# Reshaping a nanobody against a RidA family protein

The surface this nanobody covers on its target, a bacterial RidA family protein, combines one face of a helix with neighbouring loops and a little of a strand. Charged side chains mingle there with nonpolar ones. Nothing here comes from measurement: every structure and every effect on binding is computed.

Target sequence: MSITRHEIRTITEENRGQPIISQAVVHGNVAYFAGVTPDPIVGDIKAQTAQVLRRVDELLKLAGTDKSRLLSAQVWIADMRLFEDHNAVWNQWVDPANAPVRTCLTTEFWRPGMLVEVMVIAALPDTASSRASVDT

Starting nanobody: EVQLVESGGGLVQPGRSLTLSCAASGFTFSTYTMGWYRQAPGKQRELVAAIYFDLIEYADSVKGRFTISRDNAKNSIYLQMNSLRPEDTALYYCARRRSGSYWSSFVWGQGTQVTVSS

Co-folded model of the target and the binder:
Amino acid sequence: MSITRHEIRTITEENRGQPIISQAVVHGNVAYFAGVTPDPIVGDIKAQTAQVLRRVDELLKLAGTDKSRLLSAQVWIADMRLFEDHNAVWNQWVDPANAPVRTCLTTEFWRPGMLVEVMVIAALPDTASSRASVDT
Amino acid sequence: EVQLVESGGGLVQPGRSLTLSCAASGFTFSTYTMGWYRQAPGKQRELVAAIYFDLIEYADSVKGRFTISRDNAKNSIYLQMNSLRPEDTALYYCARRRSGSYWSSFVWGQGTQVTVSS
Repeated sequence: MSITRHEIRTITEENRGQPIISQAVVHGNVAYFAGVTPDPIVGDIKAQTAQVLRRVDELLKLAGTDKSRLLSAQVWIADMRLFEDHNAVWNQWVDPANAPVRTCLTTEFWRPGMLVEVMVIAALPDTASSRASVDT
Repeated sequence: EVQLVESGGGLVQPGRSLTLSCAASGFTFSTYTMGWYRQAPGKQRELVAAIYFDLIEYADSVKGRFTISRDNAKNSIYLQMNSLRPEDTALYYCARRRSGSYWSSFVWGQGTQVTVSS
């Protein structure tokens, strides 16, 4: 079973000191996505969660899949006091018939004002897995 | 290959306006945060403005004077710079940013020079 890796960057002068990672890895009919954070960082936890989930939707679409095929979500938030408001946005967004397994934890982020990061794993549709087009 | 090509720089008098353009190719433009950065001699490169859909961030020093805009159909971003000041003198770079961790690689253009001088 082959592994396809997308958007791997080699070290250059411009990215020196940044980790070498893939933005997406496909193995079989499963896609693993790098964590998604808000950029730009604007608004409160609800606004940042909404932005991040929009970006997840776009990444899933580029991989030929959608949120009804989510398998797993890892969520980090800056403070547990944000939990209820974050969840309100998540619950409006998630496909209730096809919710992924999920963990939500707290952490300190590396950029001021950042409140949320979401990392997902999704299944590819059978028709998309052999012809999936992942943009760079 | 991913390419970003800036244009529109030049020498202008204080108080005048310029529009910078950045044409992008080699990637799905609409899904990325795009930005303008600048670097004055002897200083670090700094954010001027960033845009993702309707979400826009400006540096405090340019708020009210500069406007970033985006045309996904032309794979382009623009920077309208009004009321230019000598301290706006810098090499202006277009950047493709990535939503995700700080660890994502930025892609940079070659830059276009803006010089504000009387």

Residues are numbered sequentially along each chain, not by an antibody scheme. CDR1, CDR2 and CDR3 are the nanobody's binding loops. Each mutant is made from, and compared with, the best design so far, called the template.

## R to V at position 98

Problem: Would R to V at position 98, in CDR3, be an affinity-maturing change?

Solution: No, it erodes predicted affinity. The binder's R98 forms a salt bridge with target E7 and rests against target Q23. Valine is short and uncharged, so it probably cannot replace that pairing, though the mutant cannot be placed reliably on the target.

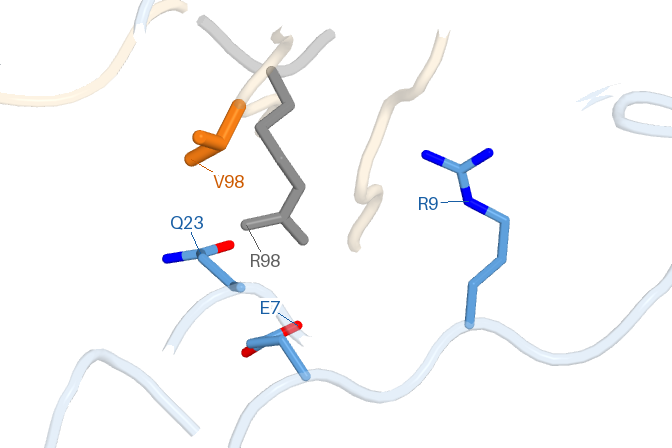
R to V at position 98, with the old side chain gray, the new one orange and target E7, R9 and Q23 blue. Dashes in these pictures mark polar contacts in a single prediction; the description keeps to bonds found in a majority of the models.

## G to M at position 26

Problem: Would G to M at position 26, in CDR1, make a stronger or a weaker candidate?

Solution: Neither; it is predicted to be equivalent. Neither residue keeps a steady hold on the target. Hydrogen bonds from binder Y32 to target E7 and from binder G100 to target T37 disappear without evident cost. The template keeps glycine.

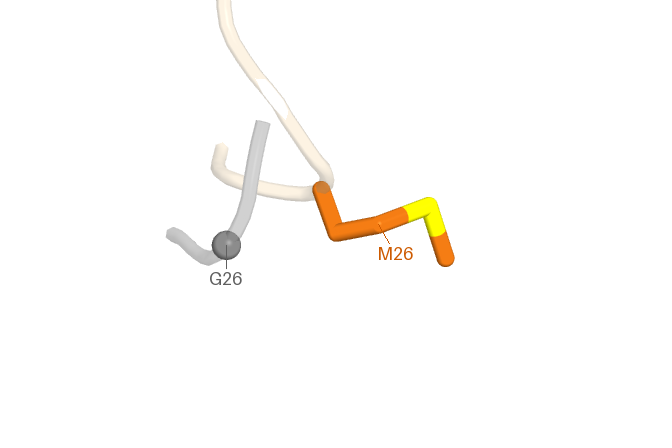
G to M at position 26, with the old binder overlaid on the new pose and no target residue close enough to draw.

## F to W at position 53

Problem: What does F to W at position 53, in CDR2, do to binding?

Solution: It greatly enhances predicted binding. Phenylalanine lies against R54 and E58 on the target helix. Tryptophan still covers R54 and now hydrogen-bonds to E58. Its ring NH, a donor that phenylalanine lacks, plausibly explains the gain, which comes even as binder Y32 lets go of target E7 and binder S99 and G100 lose their bonds to target T37. This mutant becomes the template.

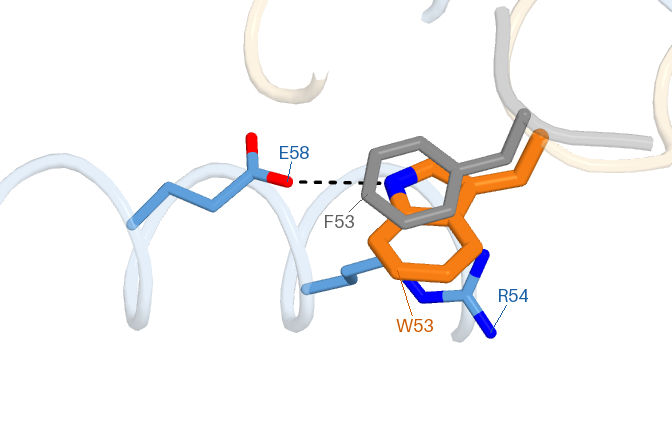
F to W at position 53, with target R54 and E58.

## E to R at position 57

Problem: Does the mutant with E to R at position 57, in CDR2, retain less affinity than the template?

Solution: No, its computed affinity is about the same. Glutamate touches target P40 but sits near the like charge of target D39. Arginine instead hydrogen-bonds to the backbone of target I41, and contacts appear elsewhere, including binder T31 against target L62. These apparent gains bring no net benefit, so glutamate stays.

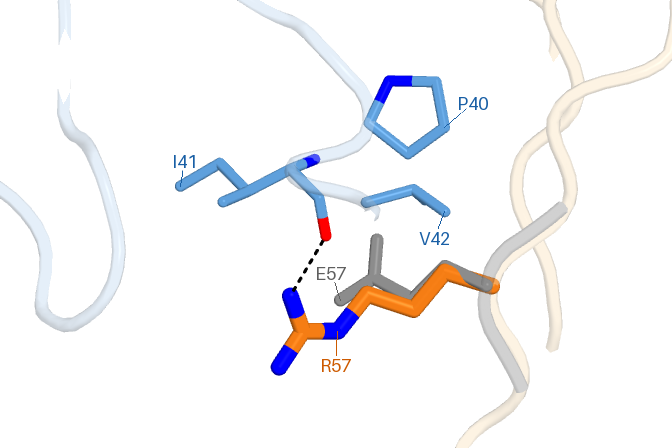
E to R at position 57, with target P40, I41 and V42.

## T to R at position 33

Problem: True or false: with T to R at position 33, in CDR1, the binder would outperform the template?

Solution: False, it is predicted to underperform badly. Threonine nestles against target D39 and hydrogen-bonds to both that residue's backbone and target R55. The mutant has no dependable pose, but a long, positive side chain would likely crowd this spot and repel R55.

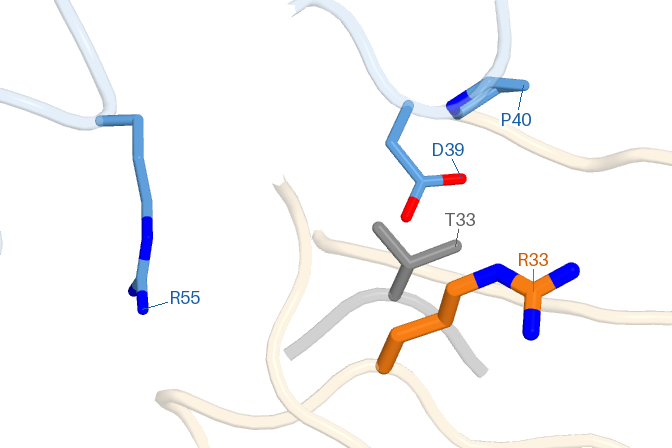
T to R at position 33, with target D39, P40 and R55.

## G to R at position 26

Problem: Would G to R at position 26 mature the binder's affinity?

Solution: No, modelled affinity falls. Glycine only grazes target T136, arginine finds no lasting partner, and binder W103 loses its contact with target R9. Since methionine is tolerated here on the earlier template, charge may matter more than size, but the local contacts do not settle it.

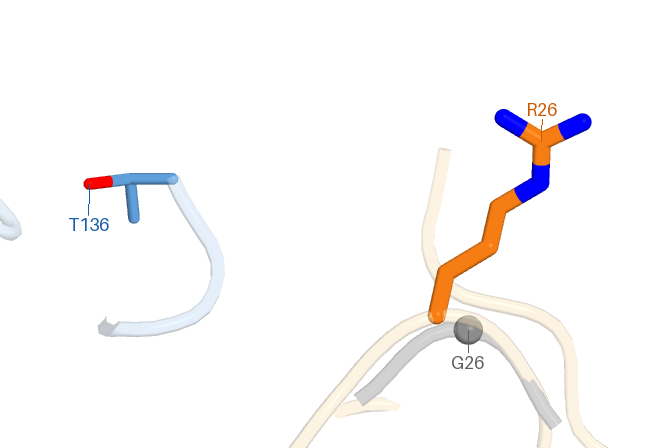
G to R at position 26, with target T136.

## T to R at position 28

Problem: Is the mutant with T to R at position 28, in CDR1, a stronger or a weaker candidate?

Solution: Weaker, the prediction suggests. Threonine has no stable contact in this template, while arginine reaches target L62. However, binder Y32 loses its hydrogen bond to target D135, and binder W103 leaves target Q18. Those losses may outweigh the new contact.

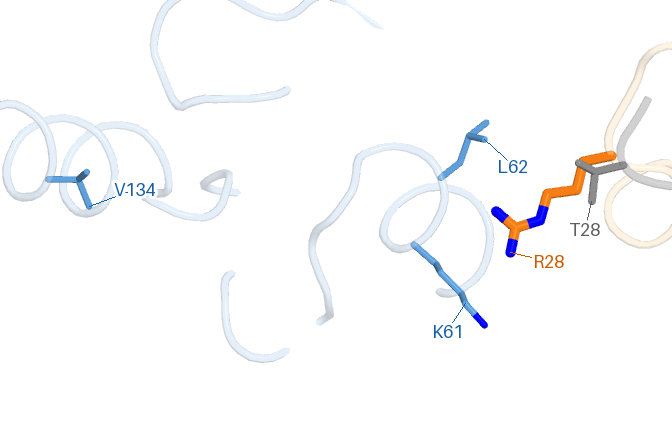
T to R at position 28, with target K61, L62 and V134.

## G to R at position 100

Problem: How does G to R at position 100, in CDR3, affect binding?

Solution: It impairs predicted binding. Glycine skims the target loop at G35, V36 and T37. Arginine settles on nothing, and binder W103 comes away from target R9 and Q18. CDR3 may need glycine's small size or flexibility here.

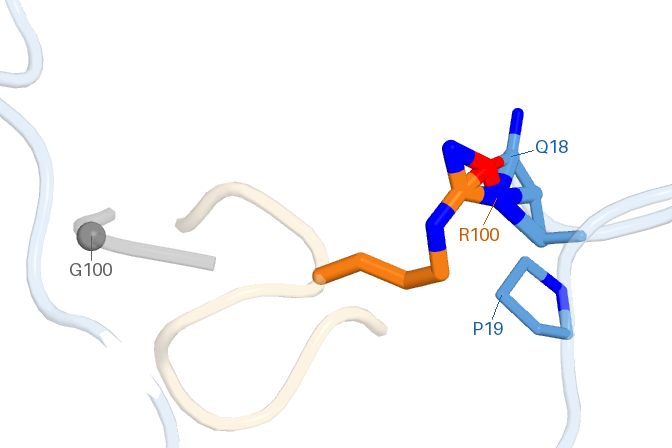
G to R at position 100, with target Q18 and P19 and the old binder overlaid on the new pose.

## S to Y at position 105

Problem: Does S to Y at position 105, in CDR3, leave the binder with less affinity than the template?

Solution: No, it is expected to retain about the same. Serine brushes target R9 and N15, whereas tyrosine lies along target I8, R9 and T10 and hydrogen-bonds to their backbone. Binder Y32 and W103 lose contact with target D135 and R9 respectively, perhaps cancelling the gain. Serine stays.

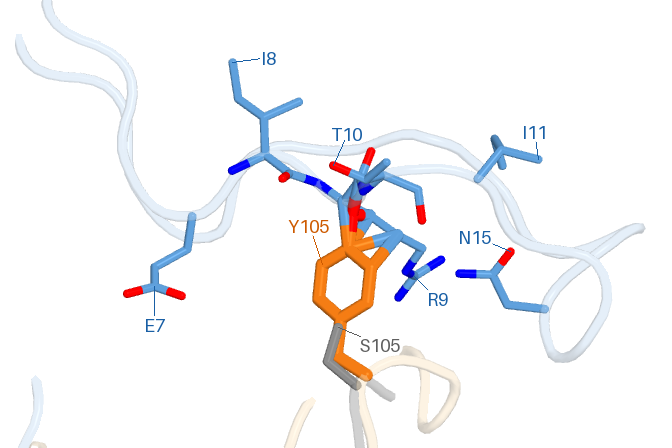
S to Y at position 105, with target residues including I8, R9 and T10.

## G to M at position 100

Problem: True or false: G to M at position 100 would beat the template at binding?

Solution: False, it is predicted to fall short. Methionine trades glycine's light touch on the target loop for packing against target Q23, L59 and L62. Binder R98 and S99 gain contacts too, but binder Y32 parts from target D135 and binder Y52 stops packing against target E58. As with arginine, a long side chain here seems to disturb the wider fit.

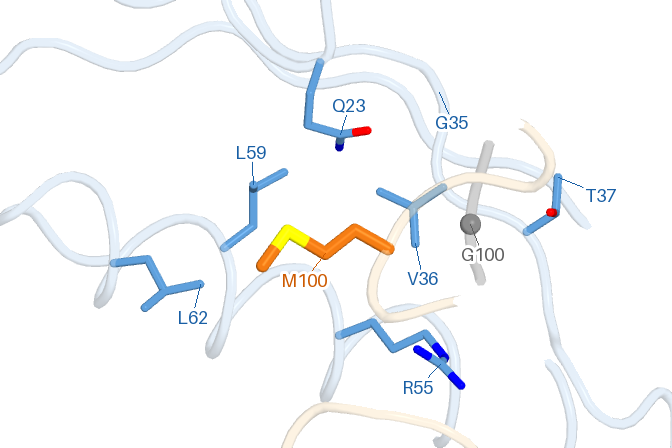
G to M at position 100, with target residues including Q23, L59 and L62.

## T to G at position 31

Problem: Does T to G at position 31, in CDR1, count as an affinity-maturing change?

Solution: No, it lowers computed affinity. Threonine sits against target E58, while glycine hardly reaches target R55 or E58. Binder Y52 also loses its packing on E58, suggesting that threonine helps seat the binder on the helix.

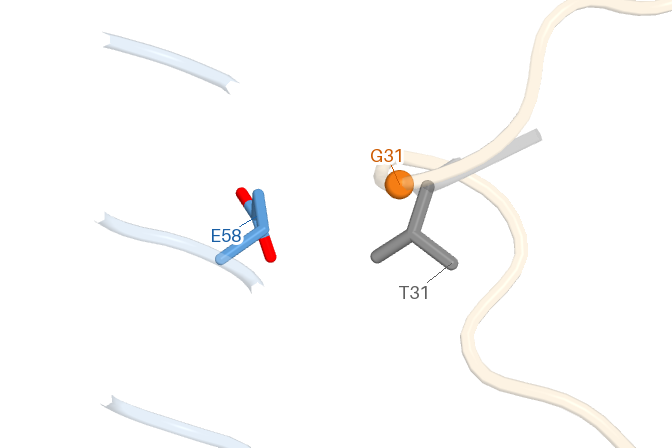
T to G at position 31, with target E58.

## L to D at position 55

Problem: Would L to D at position 55, in CDR2, give a stronger or a weaker candidate?

Solution: Stronger, by prediction. Aspartate touches the same target residues as leucine: P40, V42 and Q51. Elsewhere, binder S30 gains a hydrogen bond to target E58, while binder Y52 releases E58 and binder Y32 releases target D135. A negative charge may suit the arginine-bearing helix, but no new salt bridge appears, so the cause is uncertain. This mutant becomes the template.

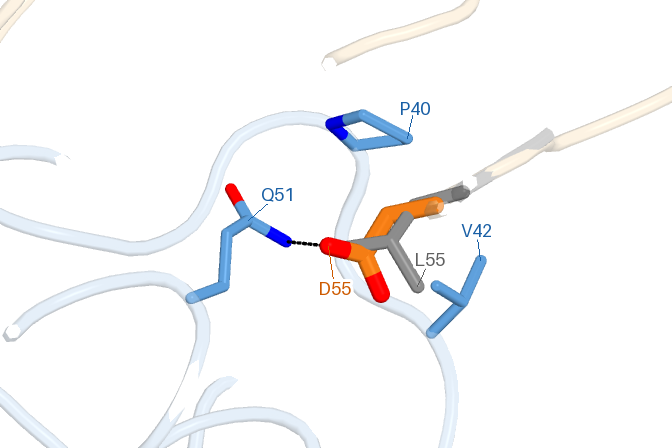
L to D at position 55, with target P40, V42 and Q51.

## W to L at position 103

Problem: What does W to L at position 103, in CDR3, do to binding?

Solution: It leaves predicted binding essentially unchanged. Tryptophan has no consistent partner in this template. Leucine meets target R9, P19 and I21, yet that added packing brings no clear advantage. Tryptophan stays.

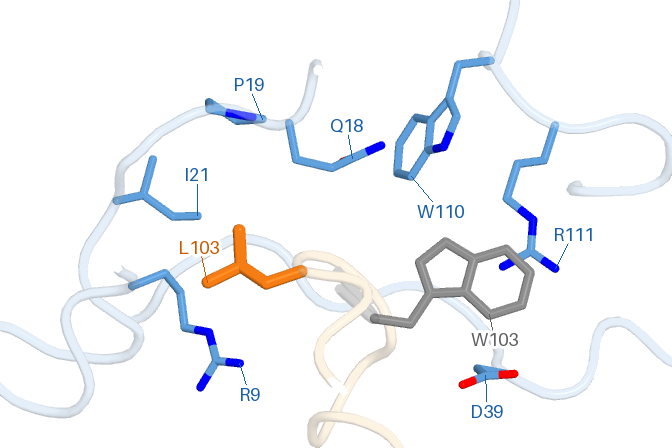
W to L at position 103, with target residues including R9, P19 and I21.

## Y to N at position 52

Problem: Does the mutant with Y to N at position 52, in CDR2, retain less affinity than the template?

Solution: Yes, it is predicted to retain far less. Tyrosine spreads across target Q51, R54 and R55. Asparagine instead hydrogen-bonds to target R55 and the backbone of target D39, while binder S30 and T31 lose hold of target E58. Small polar contacts apparently cannot replace a broad ring on this helix.

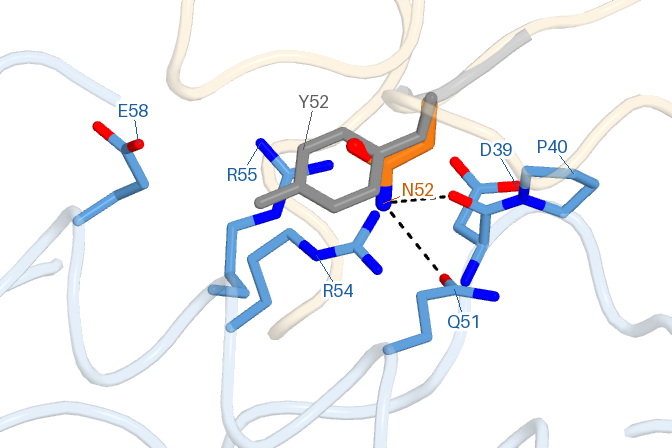
Y to N at position 52, with target residues including D39, Q51, R54 and R55.

## S to F at position 104

Problem: True or false: S to F at position 104, in CDR3, would outperform the template?

Solution: False, the two are predicted to roughly tie. The backbone hydrogen bond to target R9 survives, as it needs no particular side chain. Phenylalanine adds a backbone bond to target Q18 and leans on target W110, and binder R97 and S99 gain contacts with target D39. Why these fail to help is unclear. Serine stays.

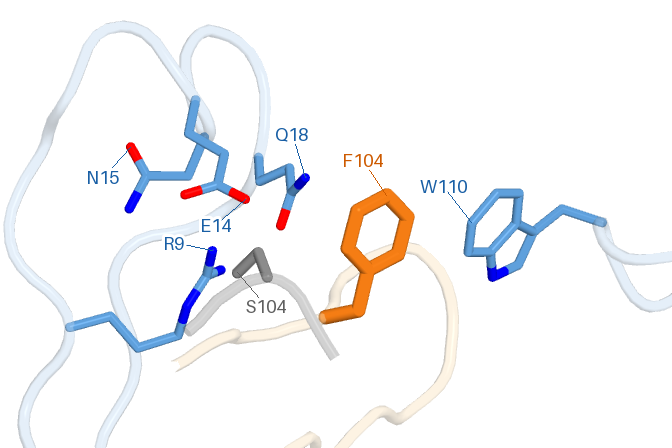
S to F at position 104, with target residues including R9, Q18 and W110.

## The resulting design

The best design carries F to W at position 53 and L to D at position 55. It is predicted to bind far better than the starting nanobody, with moderate confidence in the modelled interface.

Final sequence: EVQLVESGGGLVQPGRSLTLSCAASGFTFSTYTMGWYRQAPGKQRELVAAIYWDDIEYADSVKGRFTISRDNAKNSIYLQMNSLRPEDTALYYCARRRSGSYWSSFVWGQGTQVTVSS

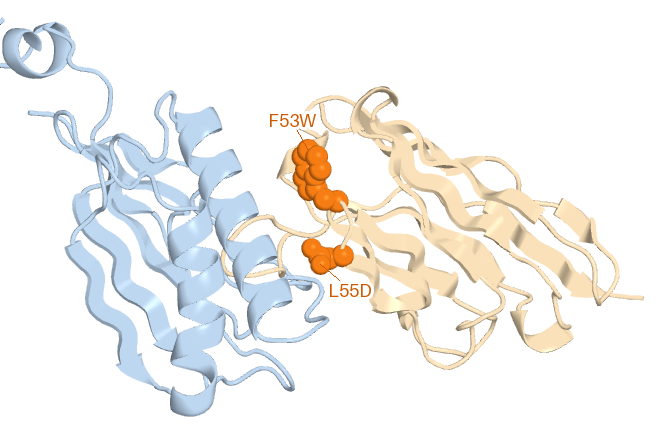
The final complex, with the target pale blue, the binder pale orange and the changed side chains, W53 and D55, as orange spheres.

## What this target wants

The predictions favor broad aromatic side chains against the target helix: tyrosine at binder position 52, and tryptophan at 53, where it can also donate a hydrogen bond. They prefer aspartate to leucine at binder position 55, and favor keeping threonine at 31, against target E58, and at 33, beside target D39 and R55. In CDR3, they favor glycine at 100 and arginine at 98, paired with target E7. Binder R97 pairs with target D39, though no mutant tests it.

The changes to avoid in the binder are arginine at 26, 28 or 33, long side chains at 100, and shrinking 31, 52 or 98. Positions 57 and 103 to 105 tolerate the replacements tried, but extra contacts there do not by themselves improve predicted binding.